The target is cofilin from Sclerotiniaceae, with this sequence: MKLQKKIKWIVYKINDEGTKVVVDTSSESADWEPFREVLVNAKALNKNKTQGKGPRYAVYDFNYDLANGEGQRTKLTFISWSPDDASTFPKMMYASTKESFKRALSGLSGDELQANDEADLEENEMLKTVSKGTAALK

The starting binder is a nanobody, numbered sequentially along its chain: EVQLVESGGGLVQAGGSLRLSCAASGSTVKGLSSGWYRQAPGKQRVVVASIGPSGSTSYSNSVKGRFTISRDNAKNTVYLQMNSLKPEDTAVYYCWLLAPDLTFYWGQGTQVTVSS

The two are predicted to dock like this:
């Protein structure tokens, strides 16, 4: 699945039936907080039919200014959200399918971000990693 | 239509070995993620092992060192070699395959029973 024009980020999930990787949410806005909220609030169905925290994949089109003033860069970046307090089965399923899912995407920068708790979803920390320290922080 | 057929299950004494097979039709296994999970009666599904597109493998802690997942592209089959079996390994074992269109396919399951 390719990122469509004007889309700034897409969040993907394995559907509750376990039959397909599908789009959960997408946005044309680069606002970080709505993106963070989708991940933080993500749910997966437990075996007993109750909901708990769930993993997700995401693709985010980072657009940042260089700290040295030499312009802007963009990086289409894969993010793996695997909250530490999610159930083991969904976490292992997302981990084992990640490589195949990434191969189905096009245009990725090659960098991957791993996030396991809310502190990992700090925008400036992710910008530092994506830019290898060259981004002007927000 | 993609189909996965498991075989190789059965009754075995503790300490014994079994090799499970997951034969695919309608899709290759080459270059795709696949794996095994198991479910005992009244218990949650537990991921057992997976093998990725490049051949990298992953195992749950409960089977690491005892089970080996492998893929034979020529036979279009994924295997689970299970050694040093314990009664807690008793379950129905299911294979799965993630197709290029991001659809999961699941097998029908094969019963493994480990007696003490």
């Amino acid at each position: 699945m390719k990122l469509q024009k004007k889309i700034k980020w897409i969040v993907y999930k394995i559907n509750d039936e376990g039959t397909k990787v599908v789009v959960d949410t997408s946005s044309e806005s680069a606002d970080w907080e709505p993106f963070r909220e989708v991940l933080v609030n993500a749910k997966a169905l437990n075996k007993n039919k109750t909901q708990g925290k769930g993993p997700r994949y995401a693709v985010y089109d980072f657009n940042y200014d260089l700290a040295n003033g030499e312009g802007q860069r963009t990086k289409l970046t894969f993010i793996s959200w695997s909250p530490d307090d999610a159930s083991t089965f969904p976490k292992m399923m997302y981990a084992s399918t990640k490589e195949s899912f990434k191969r189905a995407l096009s245009g990725l920068s090659g960098d991957e971000l791993q996030a396991n708790d809310e502190a990992d979803l700090e925008e400036n920390e992710m910008l530092k990693t994506v830019s290898k320290g060259t981004a002007a922080l927000k | 239509e993609v189909q996965l057929v498991e075989s190789g299950g059965g009754l075995v004494q503790a300490g014994g070995s079994l090799r499970l097979s997951c034969a695919a039709s309608g899709s290759t296994v080459k270059g795709l993620s696949s794996g095994w999970y198991r479910q005992a009666p009244g218990k949650q599904r537990v991921v057992v092992a997976s093998i990725g597109p490049s051949g990298s493998t992953s195992y749950s802690n409960s089977v690491k060192g005892r089970f080996t997942i492998s893929r034979d592209n020529a036979k279009n089959t994924v295997y689970l070699q299970m050694n040093s079996l314990k009664p807690e390994d008793t379950a129905v074992y299911y294979c799965w395959l993630l197709a290029p269109d991001l659809t999961f396919y699941w097998g029908q399951g094969t019963q493994v029973t480990v007696s003490s």

Every structure here is computed rather than measured, and every effect on binding is a prediction drawn from those modelled complexes.

We begin with Tyr59Met + Thr103Trp, which is predicted to weaken binding. In the starting design, the binder's Tyr59 in CDR2 only grazes cofilin's Met92, and its Thr103 in CDR3 only brushes cofilin's Thr19 and Lys20. The variant has no reliable placement on the target. Tryptophan may be too bulky beside that loop, but we cannot separate the two changes. The starting design remains the current lead.

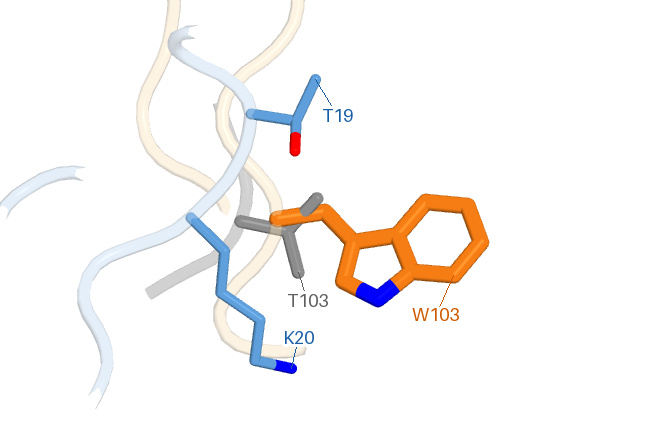
Thr103Trp, laid onto the earlier design's pose, with the old side chain in gray, the new one in orange and the target's Thr19 and Lys20 in blue. Here and below, any dashes link polar atoms that lie close in one sampled model; only those that persist from model to model count as bonds in the text.

Thr103Ile + Phe104His is a predicted loss. The binder's Phe104, in CDR3, normally rests against cofilin's Ile14, Gly18, Thr19, Lys20, Met93 and Thr97, while its backbone hydrogen-bonds to that of Thr19. With both changes, the binding mode becomes uncertain. Histidine keeps a ring but is smaller and more polar, which may suit this partly greasy site poorly, though the neighbouring isoleucine could also contribute.

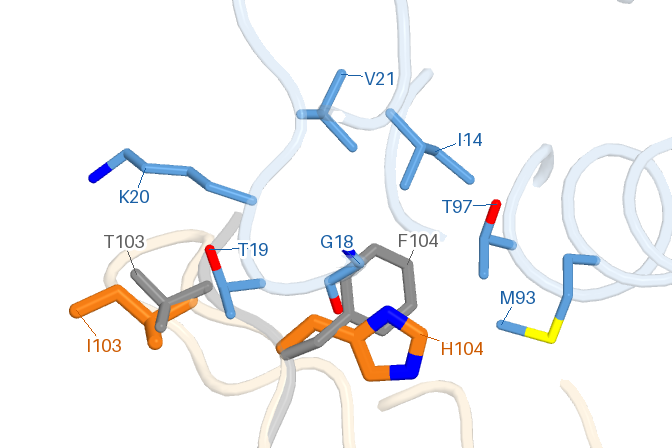
Phe104His and Thr103Ile, overlaid on the earlier pose, near the target's Ile14, Thr19, Lys20, Met93 and Thr97.

Next comes Leu98Phe, which is predicted to strengthen binding. Leucine at this CDR3 position touches only cofilin's Thr97. Phenylalanine keeps that contact and reaches the target's Val21, Ser100 and Phe101, so the broad ring seems to fill space between a helix and a strand. The binder's Leu102 gives up its packing against cofilin's Val21 and Ala104, apparently an affordable trade. This variant becomes the current lead.

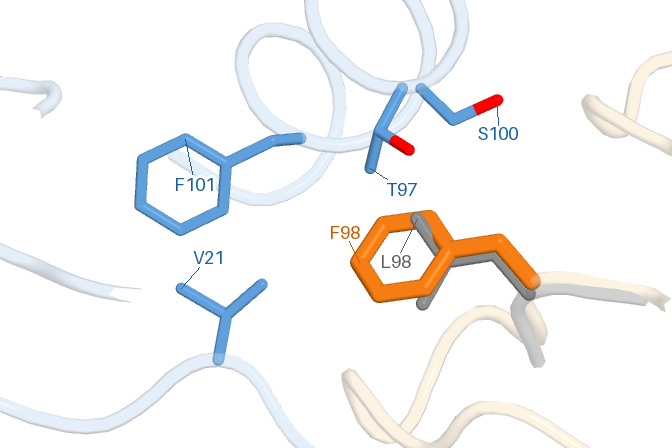
Leu98Phe with the target's Val21, Thr97, Ser100 and Phe101.

With Phe104Lys, the prediction is a large loss. The ring that lay between cofilin's Ile14 and Met93 gives way to a flexible, charged chain, and no convincing complex forms in the model. Because this change stands alone, we can pin the loss on binder position 104. The likely costs are lost ring packing and a positive charge among nonpolar groups, close to the target's own Lys20.

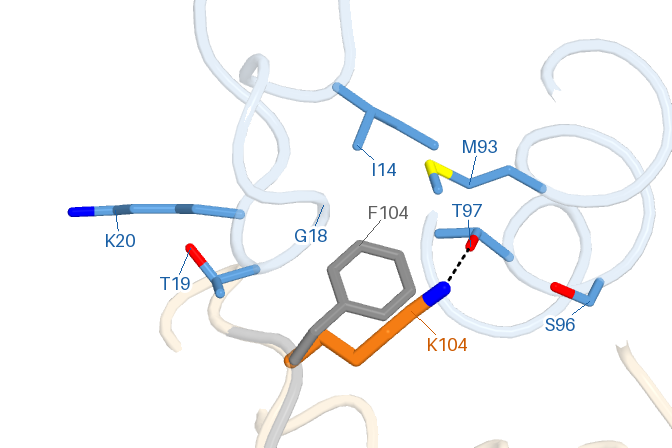
Phe104Lys with target residues including Ile14, Thr19, Lys20, Met93 and Thr97.

Ser50Tyr + Trp96Asn is predicted to destabilize the complex. In CDR2, the binder's Ser50 hardly reaches cofilin's Ser96, whereas tyrosine packs against it. In CDR3, the binder's Trp96 covers cofilin's Met93 and Ser96, whereas asparagine holds no lasting contact. Elsewhere, the binder's Phe104 picks up the target's Val21, and its Val47 loses the target's Phe89. The new contacts probably fail to repay the loss of tryptophan's broad surface.

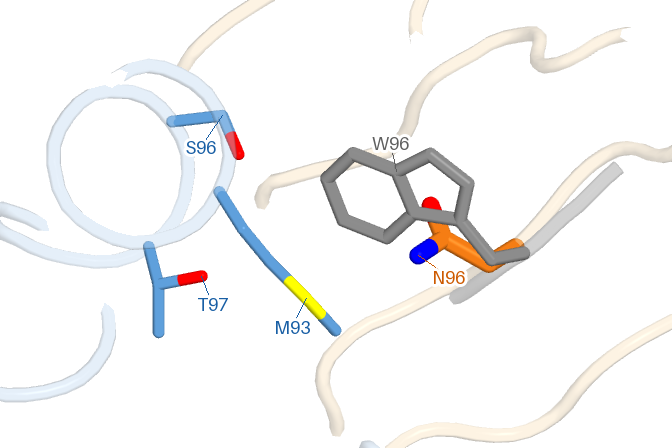
Trp96Asn beside the target's Met93, Ser96 and Thr97.

Now take Leu32Met + Asp101Val, predicted to be highly damaging. The binder's Leu32, in CDR1, just skims cofilin's Ser100, and its Asp101, in CDR3, just skims cofilin's Lys20, yet the variant cannot be placed with confidence. Such faint contacts do not explain the result. Either residue might support its loop's shape, and aspartate might also offer a useful negative charge near the lysine.

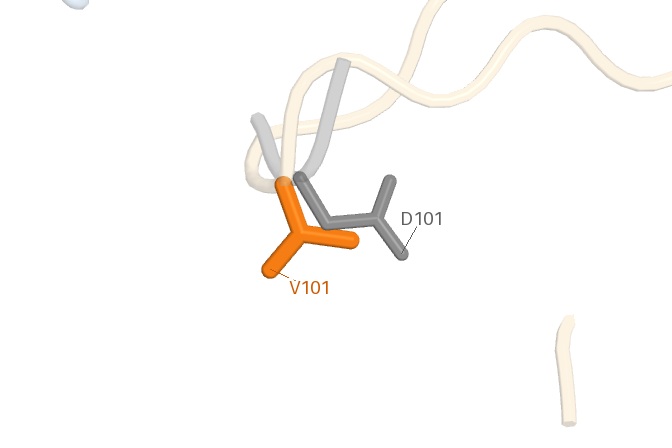
Asp101Val, laid onto the earlier pose, with no target residue close enough to be drawn.

Pro53Glu + Tyr59Pro leaves predicted binding about the same. The binder's Pro53, in CDR2, lies against cofilin's Glu99, Ser100 and Arg103. Glutamate keeps this packing, adds hydrogen bonds to the side chain and backbone of Ser100, and forms a salt bridge with Arg103. Meanwhile, proline at binder position 59 loses the faint touch on cofilin's Met92. The new bonds may only repay the cost of shedding water, or the second change may offset them. Neither change is carried forward.

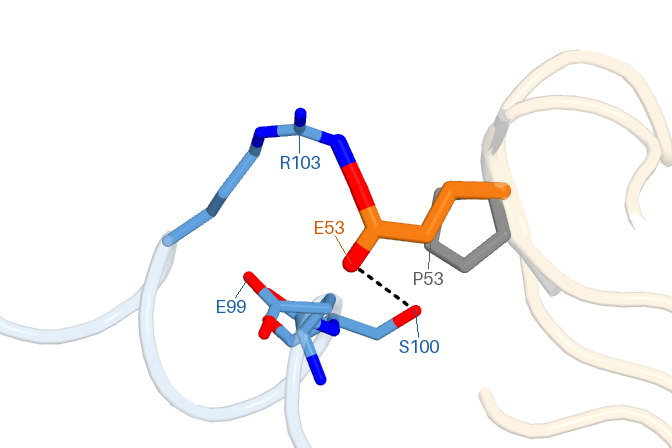
Pro53Glu with the target's Glu99, Ser100 and Arg103.

Pro53Gly + Phe104Leu is predicted to weaken binding sharply, and the model finds no dependable arrangement. Glycine removes the side chain that met cofilin's helix at Glu99, Ser100 and Arg103, and may loosen CDR2. Leucine is hydrophobic but lacks the flat ring that spanned the target's Ile14 and Met93. Two contact patches are altered at once, so either could be responsible.

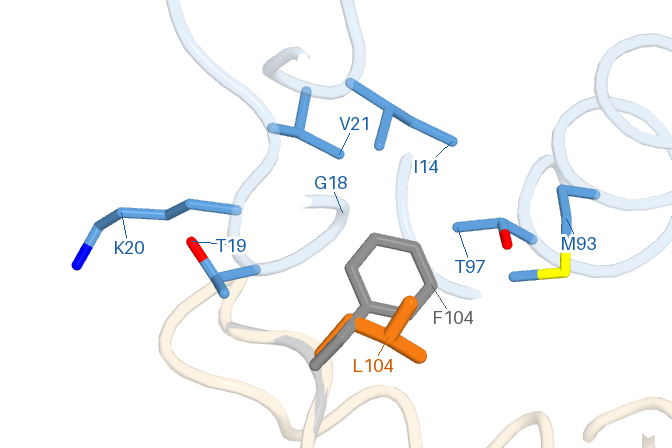
Phe104Leu, overlaid on the earlier pose, near the target's Ile14, Thr19, Val21, Met93 and Thr97.

For Phe98Ile, we see a large predicted loss. The binder's ring had reached cofilin's Val21, Thr97, Ser100 and Phe101, and with isoleucine the complex is no longer well defined. Being hydrophobic is evidently not enough here. Like the original leucine, isoleucine has less reach than phenylalanine, and its branch next to the backbone may fit awkwardly as well.

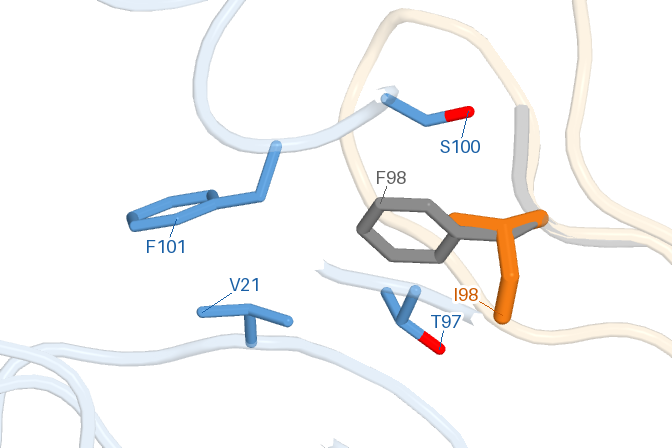
Phe98Ile, laid onto the earlier pose, with the target's Val21, Thr97, Ser100 and Phe101.

Tyr59His is predicted to be tolerated, with no real gain or loss. The slight contact with cofilin's Met92 disappears, and the binder's Leu102 picks up one with cofilin's Met1. Together with the earlier proline variant, this suggests that binder position 59 contributes little to the interface. The current lead keeps its tyrosine.

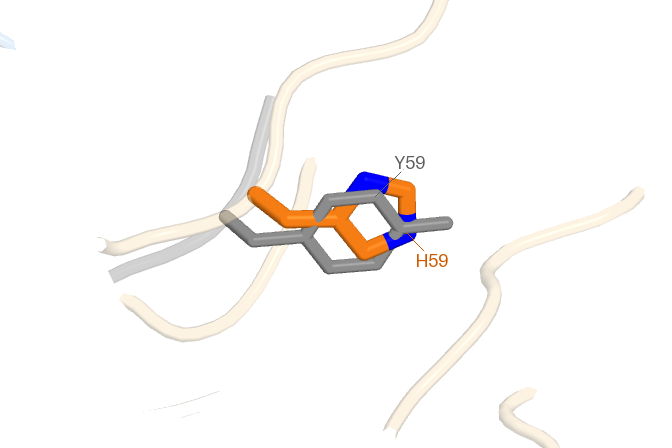
Tyr59His, with no target residue near enough to be shown.

Trp96Asn + Phe104Trp is predicted to destabilize the complex severely. Both original CDR3 rings lean on cofilin's Met93, and once they are replaced, the binder has no settled position. Asparagine offers little surface to a methionine, while tryptophan may be too large for the phenylalanine's site. The earlier variant with Trp96Asn still docked, which casts some suspicion on Phe104Trp, although that variant also carried Ser50Tyr.

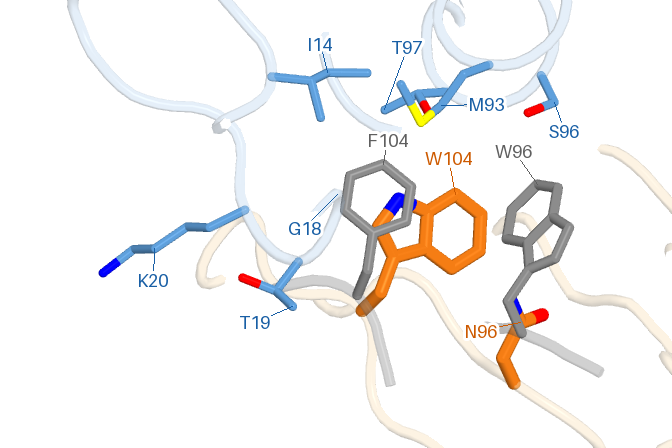
Phe104Trp and Trp96Asn among the target's Ile14, Thr19, Met93, Ser96 and Thr97.

At the same two positions, Trp96Met + Phe104Val brings a heavy predicted loss. Both new side chains are nonpolar, but both are smaller than the rings they replace, and the model gives no trustworthy complex. A reasonable inference is that covering cofilin's Met93, and reaching across to its Ile14, takes the right shape and area as well as greasiness.

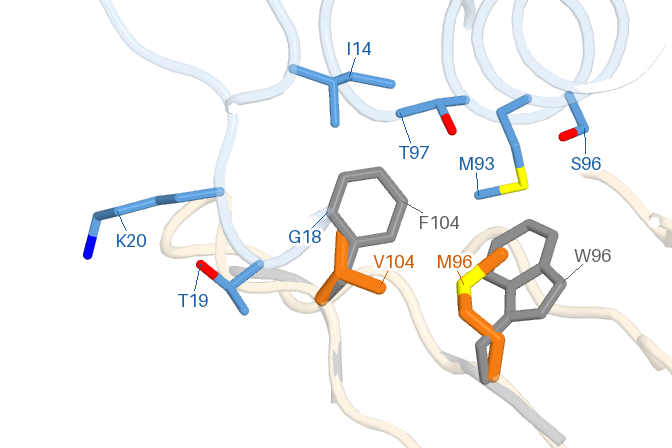
Phe104Val and Trp96Met, overlaid on the earlier pose, with the target's Ile14, Thr19, Met93, Ser96 and Thr97.

Ser50Leu is predicted to weaken binding greatly. The binder's serine makes only marginal contact with cofilin's Ser96, yet leucine leaves the docking unresolved. Size alone is an incomplete explanation, since the larger tyrosine did pack here, albeit in a weakened variant that also lacked the binder's Trp96. Perhaps leucine crowds the site while that tryptophan is present, or its nonpolar tip is a poor partner for the target's hydroxyl.

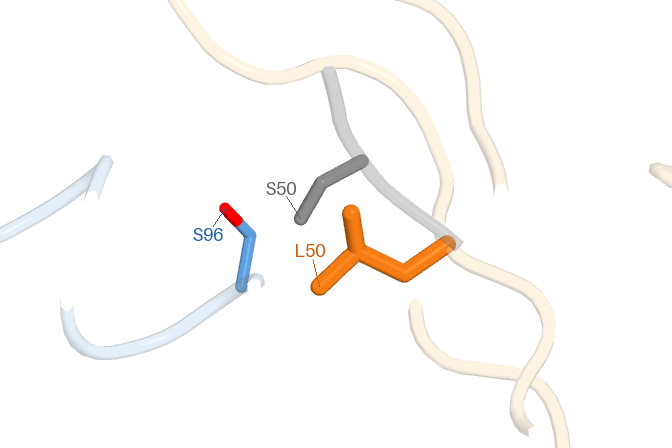
Ser50Leu beside the target's Ser96.

Leu102Ile + Phe104Leu is predicted to be very damaging. The binder's Leu102 packs against cofilin's Phe101 and hydrogen-bonds, backbone to backbone, with cofilin's Val21, much as the binder's Phe104 does with the target's Thr19. The variant has no credible fit. Moving a branch and removing a ring could disturb the side-chain packing that holds these backbones together, though we cannot apportion the effect.

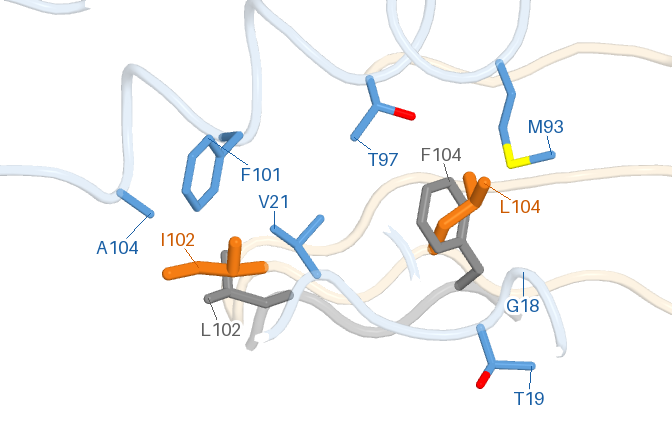
Phe104Leu and Leu102Ile with target residues including Thr19, Val21, Met93, Thr97 and Phe101.

From Phe98Thr + Phe104Met comes a steep predicted loss. These two binder rings both meet cofilin's Thr97, one extending toward its Phe101 and the other toward its Ile14. Without them, the placement is uncertain. Threonine is short and partly polar, and methionine is slender and flexible, so probably neither reproduces the surface of a ring.

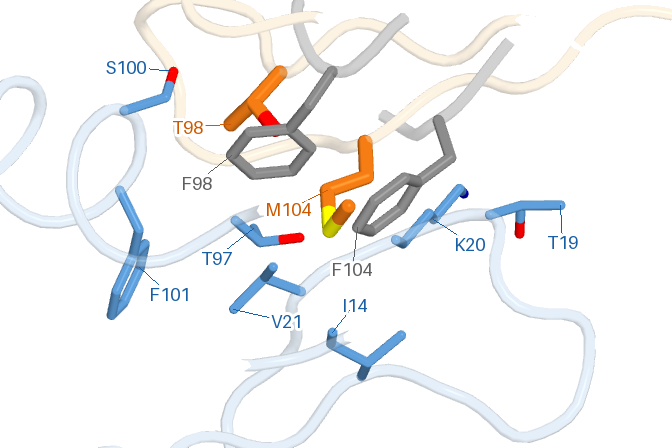
Phe104Met and Phe98Thr near the target's Ile14, Thr19, Val21, Thr97 and Phe101.

Gly52Asn + Ala99Thr is predicted to strengthen binding greatly. Neither original binder residue has a persistent contact with the target. Afterwards, Asn52 in CDR2 only brushes cofilin's Glu99, and Thr99 in CDR3 still makes no regular contact. These contacts do not account for so large a gain. Replacing a flexible glycine might steady CDR2, and threonine might influence the shape of CDR3, but neither is tested alone. Both changes join Leu98Phe in the current lead.

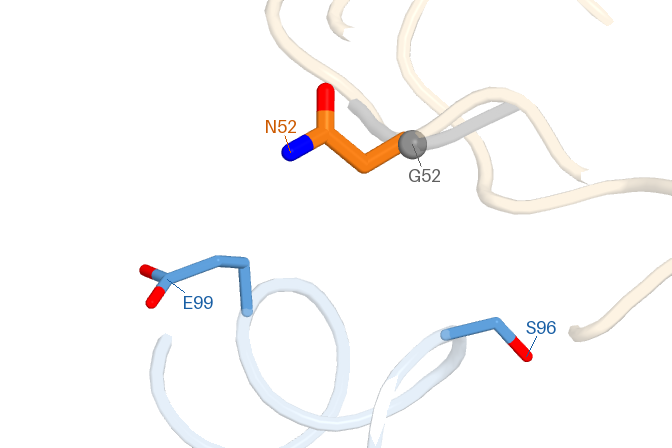
Gly52Asn with the target's Ser96 and Glu99.

Ser54Ala + Phe104Thr is predicted to destabilize the complex drastically. In the current lead, the binder's Ser54 in CDR2 only grazes cofilin's Arg103, while its Phe104 still packs against cofilin's Ile14, Gly18, Thr19, Met93 and Thr97. The variant yields no clear binding mode. Swapping that ring for a small polar side chain is the likelier cause, although the lost serine hydroxyl could matter too.

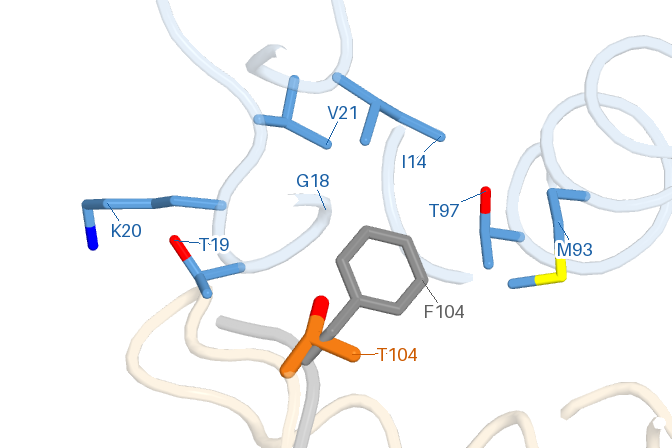
Phe104Thr, laid onto the earlier pose, near the target's Ile14, Gly18, Thr19, Met93 and Thr97.

Ser33Asn + Ser58Arg is predicted to be advantageous. In CDR1, the binder's Ser33 hydrogen-bonds to the backbone of cofilin's Ser96 and to its Ser100, and asparagine keeps only the bond to Ser96. In CDR2, Ser58 has no sustained contact, whereas the long arginine packs against cofilin's Ala95. The binder's Trp96 also loses its contact with the target's Thr97. Wider coverage of the helix may outweigh these losses, but the credit belongs to the pair, and both changes are kept.

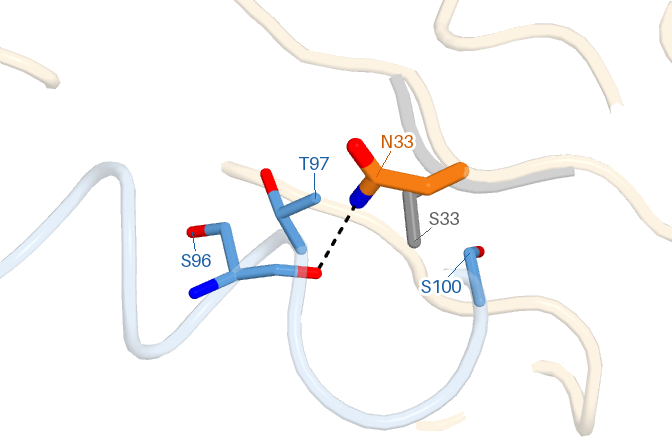
Ser33Asn beside the target's Ser96, Thr97 and Ser100.

That gives us the best design overall, Ser33Asn + Gly52Asn + Ser58Arg + Leu98Phe + Ala99Thr. Its interface is confidently modelled, and it is predicted to bind far more strongly than the starting design.

Here is its sequence: EVQLVESGGGLVQAGGSLRLSCAASGSTVKGLNSGWYRQAPGKQRVVVASINPSGSTRYSNSVKGRFTISRDNAKNTVYLQMNSLKPEDTAVYYCWLFTPDLTFYWGQGTQVTVSS

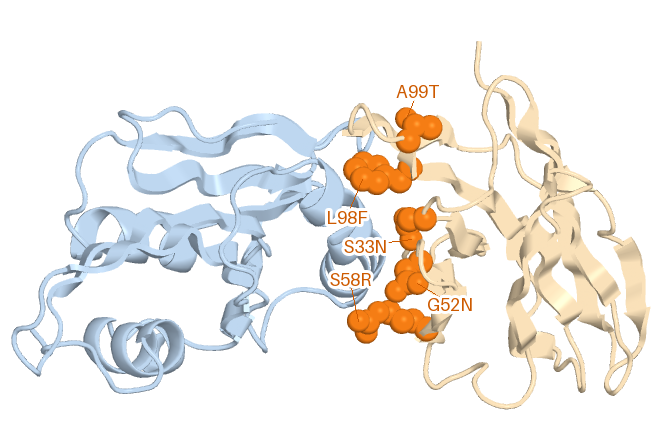
The whole final complex, with the target in pale blue, the binder in pale orange and the side chains that differ from the start as orange spheres.

So what does this cofilin want from a binder? The predictions favor aromatic CDR3 side chains on its helical surface and the neighbouring strand and loop. The binder's Phe104 fills the site around the target's Ile14, Met93 and Thr97, and every variant replacing it is predicted to bind more weakly, though only lysine is tested alone. At binder position 98, phenylalanine is favored over leucine and isoleucine for the surface around cofilin's Val21, Thr97 and Ser100. Trp96 covers the target's Met93 and seems worth keeping, on the evidence of paired changes. So does Leu102, which, like Phe104, pairs its backbone with the target's.

Along the helix, the favored design offers mostly polar side chains. Its Asn33 and Ser50 hydrogen-bond to cofilin's Ser96, and its Asn52 now bonds to cofilin's Glu99, while Pro53 and Arg58 add packing. The framework, never varied here, contributes too: Tyr37, Arg45 and Val47 gather on the target's Phe89, and Trp106 meets its Gly18 and Met93.

The predictions argue against lysine at binder position 104, isoleucine at 98, leucine at 50, and giving up the CDR3 rings generally. Position 59 appears forgiving. Beyond that, they favor judging the complex as a whole, since a variant with a new salt bridge brings no net gain, while residues that hardly reach the target can accompany large predicted effects in either direction.